User: The target is a HIT domain-containing protein from Chloroflexota: MSTKCIFCDIRDGIIESEIIFENDSCFVINDIEPKASIHMLVIPKKHVNLITEFSNIDFDIFNDLFKAISSCSKISNINSSGYRVSINQGKNSGQMVDHLHLHLLGGNQLGEMV
The starting binder is an antibody Fv: VH: QVQLVESGPGLVQPSQSLSITCTVSGFPLTDGSIHWVRQSPGKGLEWLGVIGRGGSTAYNAAFISRLSITKDNSKSQVFFKMNSLQPNDTAVYYCDRGFPIGNEEPYWGQGTLVTVSA VL: DVLMTQSPLSLPVSLGDQASISCRSSQTLLNSYGETFLEWYLQKPGQSPKLLIYKVSNRYYGVPDRFSGSGSGTDFTLKISRVEAEDLGVYYCFQKSIIPRTFGGGTKLEIK

The predicted pose of the binder on its target:
């Protein structure tokens, strides 16, 4: 493997994974260890990580990420029953992959926030 | 009308390098991955490696020390280079398109025979 | 590496017979979402392999319904309900769930 980022490898077709949704700036996959009956990862194509290190132009990525959240919530029928979007950044959040990704969770009653 | 065409040297002398170009049409290289597979009488079909749409690569560990895959998106060409060829590297070499959605891979080149003289 | 073992290596048939080809992987190809990236190919002399079945049981466009794939985990089967002359050649199973992607050794379908 010439890269060290699993999400870049999935984006590139190096690692096989079914892409559920894709737009110009991002792609969506299922989480391999789901925490809810619907657990998707919404991932920018650009390899970026910590929001605290973003330039102003980097924040434009979030427009496409939230468009994908809206579309995937409708496709999975969790838009009316309810869903949670979370972003884990840094050690105390439990972030395991150093590439920005949004969790979309739903399809059952979710646990407490913490 | 996705099409892939391999272009290679035909005959290679032992210990020399092999270069094959896969020319694609019907899709941009920014939308799909290109995999390399060879077929030999002794080892059958072997997956060699891949270059992804964003340019990342992965190689079969058996070949990683002598294999390099690169591409030029503007020319729709993928370049396969393998060093230190020996007679047991004689095979038909294919490129095939992987990715996108659906994960079927029906688009293979017709292959190019590479013979390494004994 | 995932070893893909096909049996039989040679399968002599009469036209109109049913044919069955087995493929076994050395480890499970099932992921936690129920996805298994196992394919079947037919190669005729002088041609590249042609896709028949993807994701275990899905026929590729234009593949006749006499071809069917089944299986799960480590055990997979390709069946041809009534063999026709155009079905003769070498069949390969192929896994792309795990790097490196690996092929079976092939099964030659031939006339008795």
């Amino acid at each position: 493997m010439s890269t060290k980022c699993i999400f870049c490898d999935i984006r590139d077709g190096i690692i096989e994974s079914e892409i559920i949704f894709e737009n110009d700036s991002c792609f969506v996959i299922n989480d391999i260890e789901p925490k809810a009956s619907i657990h998707m990862l919404v991932i920018p194509k650009k390899h970026v990580n910590l929001i605290t290190e973003f330039s102003n132009i980097d924040f434009d990525i979030f427009n496409d990420l939230f468009k994908a959240i809206s579309s995937c919530s409708k496709i999975s029928n969790i838009n009316s029953s309810g869903y949670r979007v979370s972003i884990n950044q840094g050690k105390n959040s439990g972030q395991m992959v150093d590439h920005l990704h949004l969790h979309l969770l739903g399809g059952n009653q979710l646990g407490e926030m913490v | 009308q996705v099409q892939l065409v391999e272009s290679g040297p035909g005959l290679v002398q032992p210990s020399q390098s092999l270069s094959i170009t896969c020319t694609v049409s019907g899709f941009p290289l920014t939308d799909g991955s290109i995999h390399w597979v060879r077929q030999s009488p002794g080892k059958g079909l072997e997956w060699l490696g891949v270059i992804g749409r964003g340019g990342s690569t992965a190689y079969n560990a058996a070949f990683i020390s002598r294999l390099s895959i690169t591409k030029d998106n503007s020319k729709s060409q993928v370049f396969f280079k393998m060093n230190s060829l020996q007679p047991n590297d004689t095979a038909v070499y294919y490129c095939d398109r992987g990715f996108p959605i659906g994960n079927e891979e029906p688009y293979w080149g017709q292959g190019t025979l590479v013979t390494v003289s004994a | 590496d995932v070893l893909m073992t096909q049996s039989p290596l040679s399968l002599p048939v009469s036209l109109g017979d049913q044919a069955s080809i087995s493929c076994r992987s050395s480890q499970t190809l099932l992921n936690s979402y129920g996805e298994t990236f196992l394919e079947w190919y037919l190669q005729k002399p002088g041609q590249s392999p042609k896709l028949l079945i993807y994701k275990v049981s899905n026929r590729y466009y234009g593949v006749p319904d006499r071809f069917s794939g089944s299986g799960s985990g480590t055990d997979f089967t390709l069946k041809i309900s009534r063999v026709e002359a155009e079905d003769l050649g070498v069949y390969y199973c192929f896994q792309k769930s795990i790097i490196p992607r690996t092929f079976g050794g092939g099964t030659k379908l031939e006339i008795k």
Where does it sit?

Reply: Around the target's Arg11 to Glu18. Heavy CDR-H2 meets Arg11, Asp12, Ile14 and Glu22, while the light chain meets Glu16, Glu18 and the stretch around Ile32. Numbering is sequential along each chain, and binder residues are marked heavy or light. All structures, and all gains or losses in binding, are computed rather than measured.

User: Heavy Val50 rests on target Ile14, and heavy Asn103 has no steady contact. Do Val50Gln and Asn103Gly sacrifice predicted binding strength?

Reply: Yes, predicted strength falls, and no reliable pose emerges. Polar glutamine may suit the hydrophobic Ile14 poorly, though the glycine could also contribute.

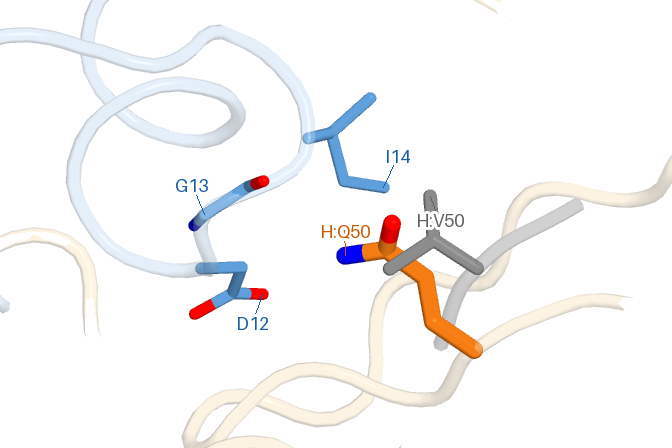
Heavy Val50Gln near Asp12, Gly13 and Ile14, with the old side chain gray, the new orange and target residues blue. Here and below, any dashes link polar atoms that lie close in one sampled model; the text goes by what most predictions agree on, which may be fewer bonds.

User: Heavy Gly54 hydrogen-bonds to Asp12 through its backbone. Light Tyr33 lies against Asn30 to Ile32 and Pro34, with hydrogen bonds to the target's backbone. Do Gly54Ser and Tyr33Gln leave modelled binding intact?

Reply: Yes, and they improve it in the prediction, so both stay. Ser54 offers Asp12 a hydroxyl, plausibly a good partner for its carboxylate. Gln33 touches Ile29, and heavy Ser33 now reaches Gly13. Either replacement could be responsible.

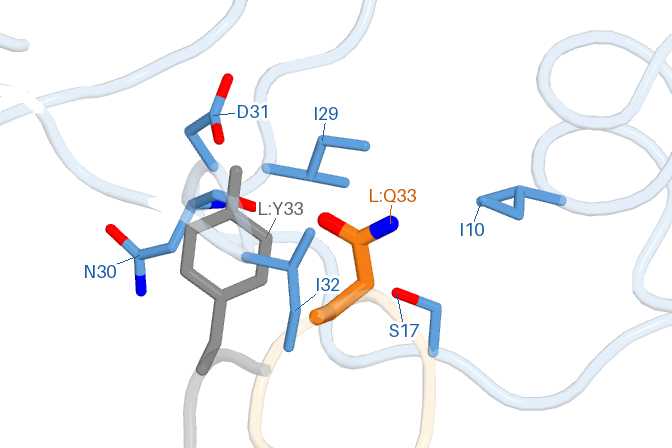
Light Tyr33Gln, overlaid on the new pose, near Ile10, Ser17 and Ile29 to Ile32.

User: Heavy Ser33 hydrogen-bonds to Gly13's backbone. Light Gln33 touches Ile29, Phe37 covers Glu16 to Glu18, and Lys96 forms a salt bridge with Glu16. Do heavy Ser33Ala and light Gln33Val, Phe37Tyr and Lys96Glu strengthen predicted binding?

Reply: No, it is computed to be weaker than in the best design so far. Ala33 loses the hydrogen bond, Val33 meets Ile10 and Ser17, and Tyr37 gains backbone hydrogen bonds. Glu96 puts negative charge beside Glu16, making repulsion the likeliest culprit.

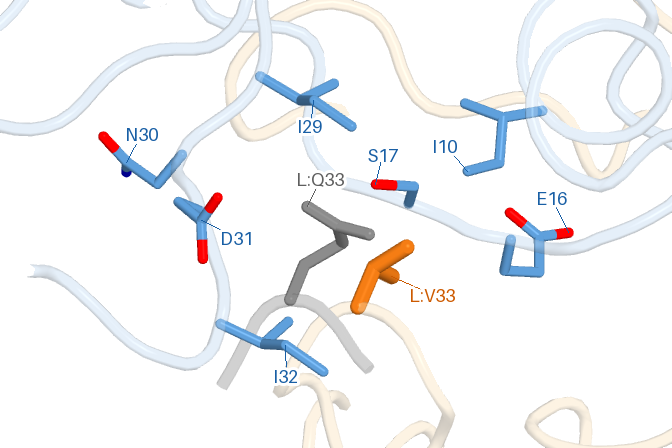
Light Gln33Val near Ile10, Glu16, Ser17 and Ile29 to Ile32.

User: Heavy Ser33 still contacts Gly13, and light Ile99 grazes Ile14. Do Ser33Pro and Ile99Asn push predicted affinity up or down?

Reply: Up, by the prediction, and both carry forward. Pro33 rests on Gly13 without the hydrogen bond, while Asn99 still only grazes Ile14. Proline may stiffen CDR-H1, but the contacts don't explain the gain.

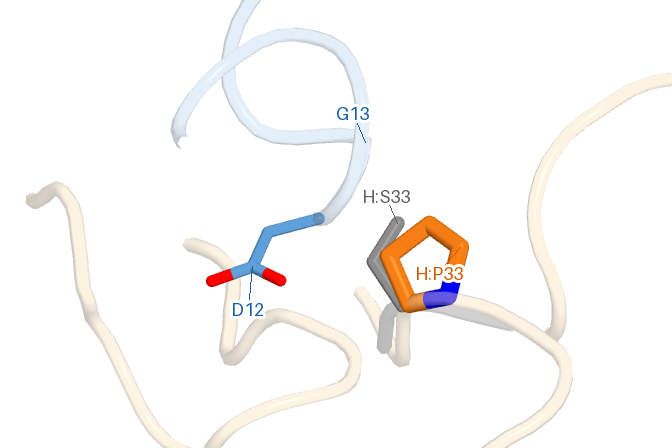
Heavy Ser33Pro beside Asp12 and Gly13.

User: Heavy Ala58 brushes Ile14, and light Lys96 pairs with Glu16. Do Ala58Leu and Lys96Gln sacrifice modelled strength?

Reply: Yes, modelled strength drops. Leu58 packs against Ile14, but neutral Gln96 touches Glu16 without a salt bridge. Together with the glutamate variant, this suggests that position 96 needs its positive charge.

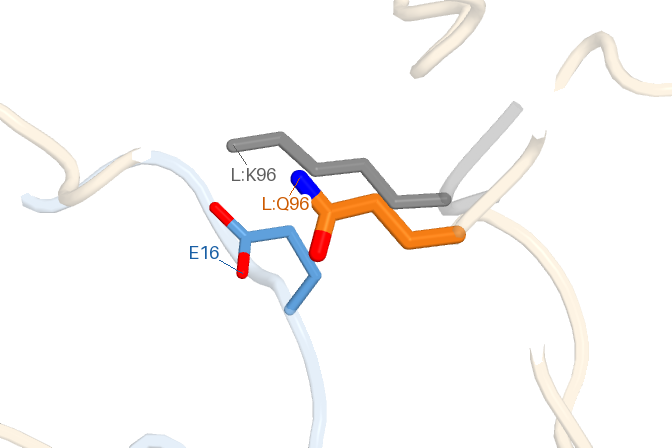
Light Lys96Gln beside Glu16.

User: Heavy Ala58 and light Ser32 make only glancing contact, with Ile14 and Ile32 respectively. Do Ala58Tyr and Ser32Phe leave predicted binding intact?

Reply: Yes, and it is expected to improve, making this the best design so far. Tyr58 lies against Ile14, and Phe32 against Ile6 and Ile10. Both rings cover hydrophobic surface, which probably helps, though their shares can't be separated.

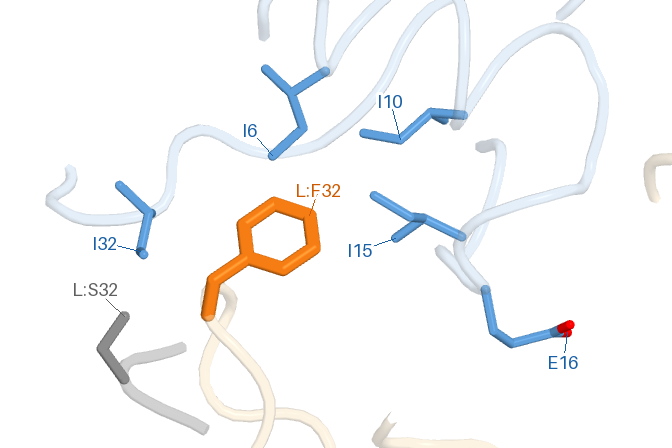
Light Ser32Phe, overlaid on the new pose, near Ile6, Ile10, Ile15, Glu16 and Ile32.

User: Heavy Val50 and Tyr58 touch Ile14. Heavy Arg53 and Ser54 hydrogen-bond to Arg11 and Asp12, and Arg53 pairs with Glu22. Do Val50Trp, Arg53Tyr, Ser54Lys and Tyr58Pro strengthen computed binding?

Reply: No, computed binding gets far weaker, with no trustworthy pose. Tyrosine cannot supply arginine's charge and tryptophan may crowd Ile14, but no single replacement can be blamed.

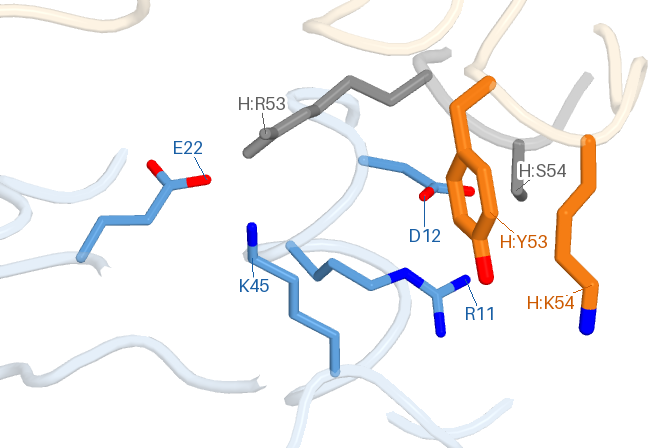
Heavy Arg53Tyr and Ser54Lys, overlaid on the earlier pose, near Arg11, Asp12, Glu22 and Lys45.

User: Heavy Gly52 skims Asp12 and Ile14, while heavy Ser54 hydrogen-bonds to Arg11 and Asp12. Which way do Gly52Asp and Ser54Ile move predicted affinity?

Reply: Sharply down in the model, and the pose becomes uncertain. Asp52 would probably crowd and repel Asp12, and isoleucine has no hydroxyl to offer it.

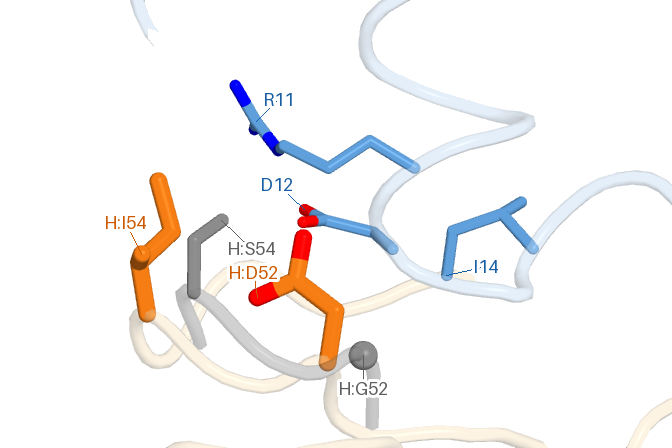
Heavy Gly52Asp and Ser54Ile, overlaid on the earlier pose, near Arg11, Asp12 and Ile14.

User: Heavy Pro33 sits on Gly13, and light Phe32 on Ile6 and Ile10. Do Pro33Gly and Phe32Leu sacrifice predicted strength?

Reply: Yes, the predicted loss is large. Gly33 holds no steady contact, Leu32 meets Ile32 instead, and heavy Arg53 loses its backbone hydrogen bond to Asp12. The smaller residues may support this pose less well.

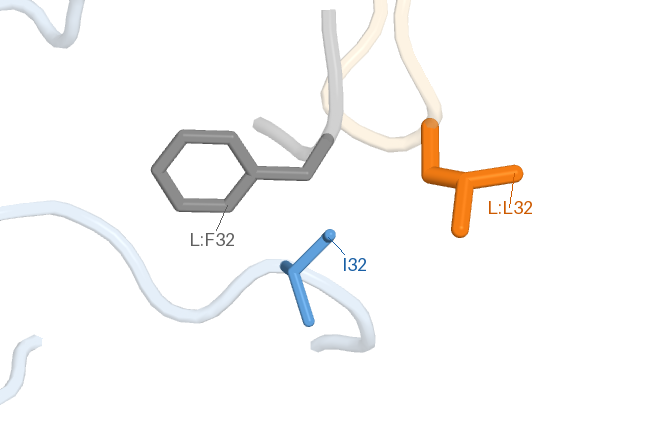
Light Phe32Leu, overlaid on the new pose, beside Ile32.

User: Heavy Ser54 hydrogen-bonds to Arg11 and Asp12, and light Phe32 covers Ile6 and Ile10. Do Ser54Lys and Phe32Tyr leave modelled binding intact?

Reply: No, they are predicted to impair it severely. Lys54 touches Arg11 and Asp12 without those hydrogen bonds, and Tyr32 trades Ile10 for Ile15. Losing serine's bonds or adding a hydroxyl among isoleucines could each be costly.

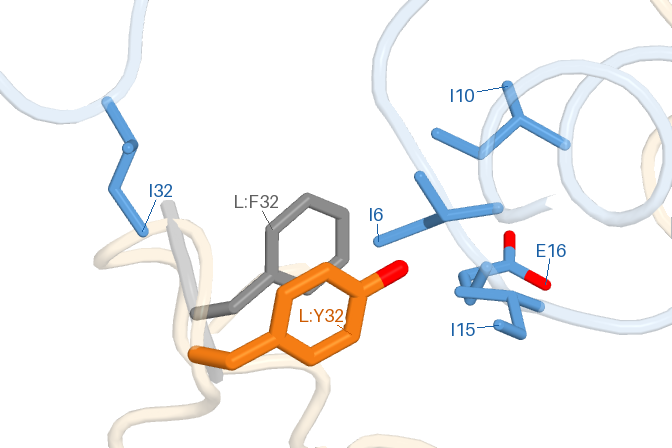
Light Phe32Tyr near Ile6, Ile10, Ile15, Glu16 and Ile32.

User: Heavy Gly52 lies just off Asp12 and Ile14, and heavy Tyr58 leans on Ile14. Do Gly52Tyr and Tyr58Met strengthen predicted binding?

Reply: No, predicted binding is much weaker, and the complex has no dependable pose. There may be no room for a ring at 52, although losing Tyr58 could matter too.

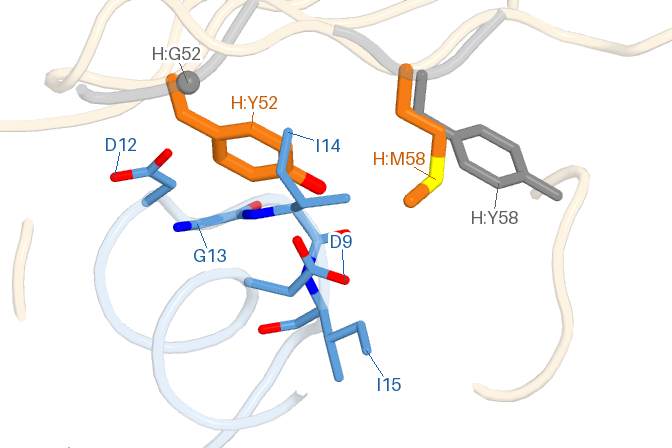
Heavy Gly52Tyr and Tyr58Met, overlaid on the earlier pose, near Asp9 and Asp12 to Ile15.

User: Heavy Gly102 and Glu105 have no steady contacts. Light Glu35 sits near Glu18, and light Arg101 forms a salt bridge with Glu16. Do heavy Gly102Pro and Glu105Gly, with light Glu35Ile and Arg101Lys, push computed affinity up or down?

Reply: Up, as computed, and all are kept. The heavy positions still lack steady contacts, and Lys101 only grazes Ile14 and Glu16. Ile35 rests against Glu18, where the old glutamate brought a like charge. That relief may outweigh the lost salt bridge.

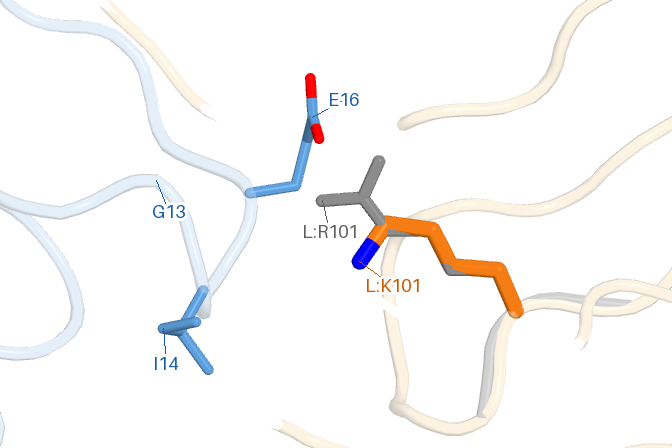
Light Arg101Lys near Gly13, Ile14 and Glu16.

User: Heavy Arg53 pairs with Glu22 and, like heavy Ser54, hydrogen-bonds to Arg11 and Asp12. Do Arg53Thr and Ser54Asp sacrifice predicted strength?

Reply: Yes, much of the predicted strength goes. Thr53 hydrogen-bonds to Asp12 but gives up Glu22 and Arg11. Asp54 gains a salt bridge with Arg11, yet sits beside the negative Asp12. Lost anchoring and repulsion probably outweigh that gain.

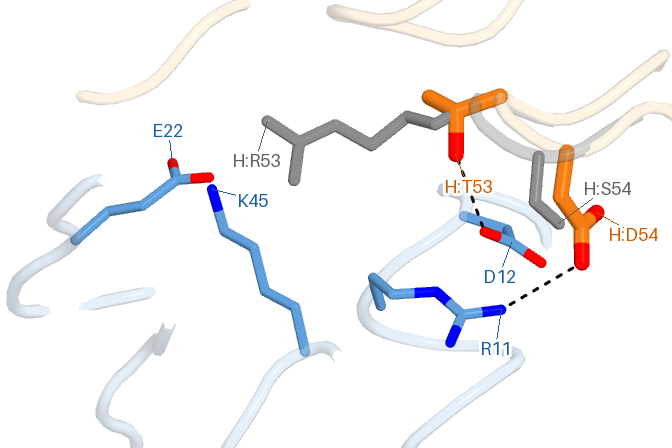
Heavy Arg53Thr and Ser54Asp near Arg11, Asp12, Glu22 and Lys45.

User: Heavy Pro33 touches Gly13, and heavy Gly52 skims Asp12 and Ile14. Do Pro33Arg and Gly52Ser leave computed binding intact?

Reply: No, computed binding suffers badly, and no clear pose remains. Arginine may be too bulky against Gly13. Every side chain tried at 52 accompanies a lost pose, suggesting tight space, though none is tested alone.

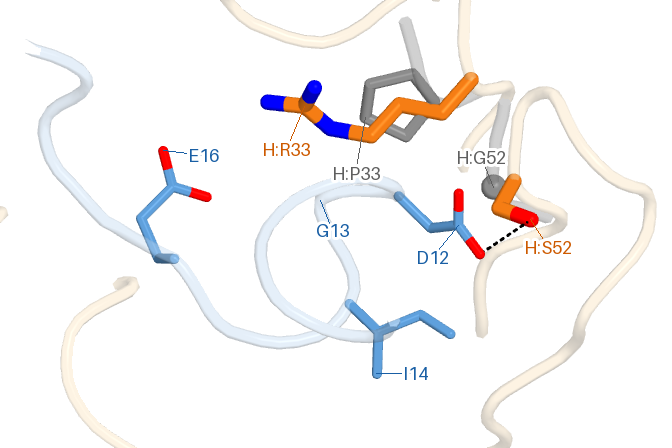
Heavy Pro33Arg and Gly52Ser, overlaid on the earlier pose, near Asp12, Gly13, Ile14 and Glu16.

User: Neither heavy Glu104 nor light Leu29 touches the target steadily. Do Glu104Asp and Leu29Val strengthen predicted binding?

Reply: Yes, predicted binding strengthens, and both stay. Neither new residue makes steady contact, but light Asn31 hydrogen-bonds to Glu16's backbone, Phe32 regains Ile6, and Gln33 packs against Glu18. The effect is presumably indirect, perhaps through the shape of CDR-L1.

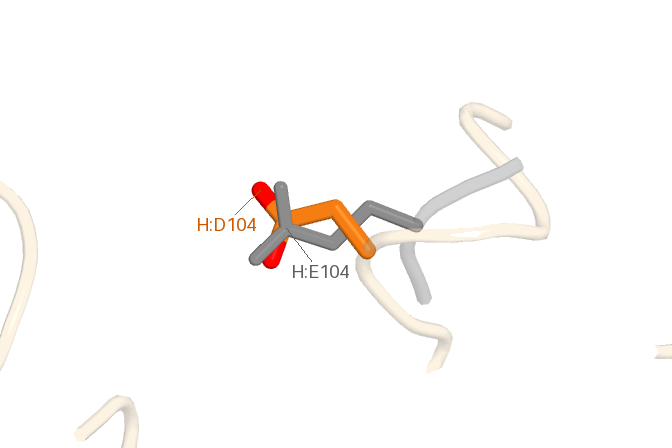
Heavy Glu104Asp, with no target residue close enough to draw.

User: Which design is best overall?

Reply: That last one, which has a confidently modelled interface and is predicted to bind far better than the start: VH: QVQLVESGPGLVQPSQSLSITCTVSGFPLTDGPIHWVRQSPGKGLEWLGVIGRSGSTYYNAAFISRLSITKDNSKSQVFFKMNSLQPNDTAVYYCDRGFPIPNDGPYWGQGTLVTVSA VL: DVLMTQSPLSLPVSLGDQASISCRSSQTVLNFQGITFLEWYLQKPGQSPKLLIYKVSNRYYGVPDRFSGSGSGTDFTLKISRVEAEDLGVYYCFQKSINPKTFGGGTKLEIK

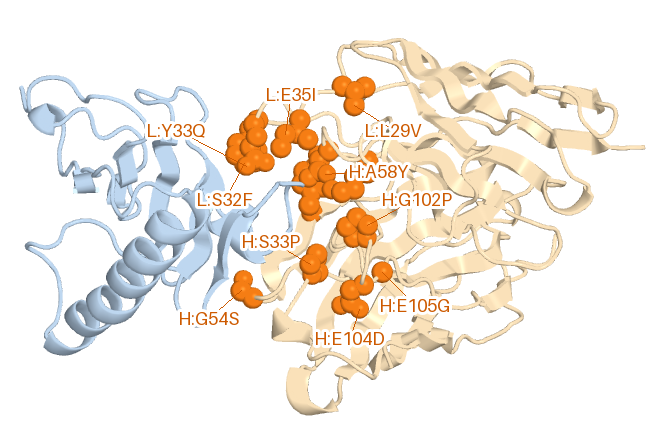
The final complex, with the target pale blue, the binder pale orange and changed side chains as orange spheres.

User: What does this target want from a binder?

Reply: On the heavy chain, the predictions favor a positive Arg53 reaching Glu22, small hydroxyl side chains at 54 and 56 for Asp12, compact Pro33 on Gly13, hydrophobic Val50 on Ile14, and glycine at 52.

On the light chain, they favor an aromatic Phe32 over Ile6, Ile10 and Ile15, with Phe37 against Glu16 and Ser17. Lysines at 96 and 55 pair with Glu16 and Glu18, uncharged Ile35 sits beside Glu18, and the amides of Asn31, Gln33 and Asn99 hydrogen-bond to the target's backbone.

They disfavor acidic residues facing Asp12, Glu16 or Glu18, added bulk at heavy 50, 52 or 54, and losing the charge of heavy Arg53 or light Lys96. Since every design combines replacements, each of these preferences is an inference.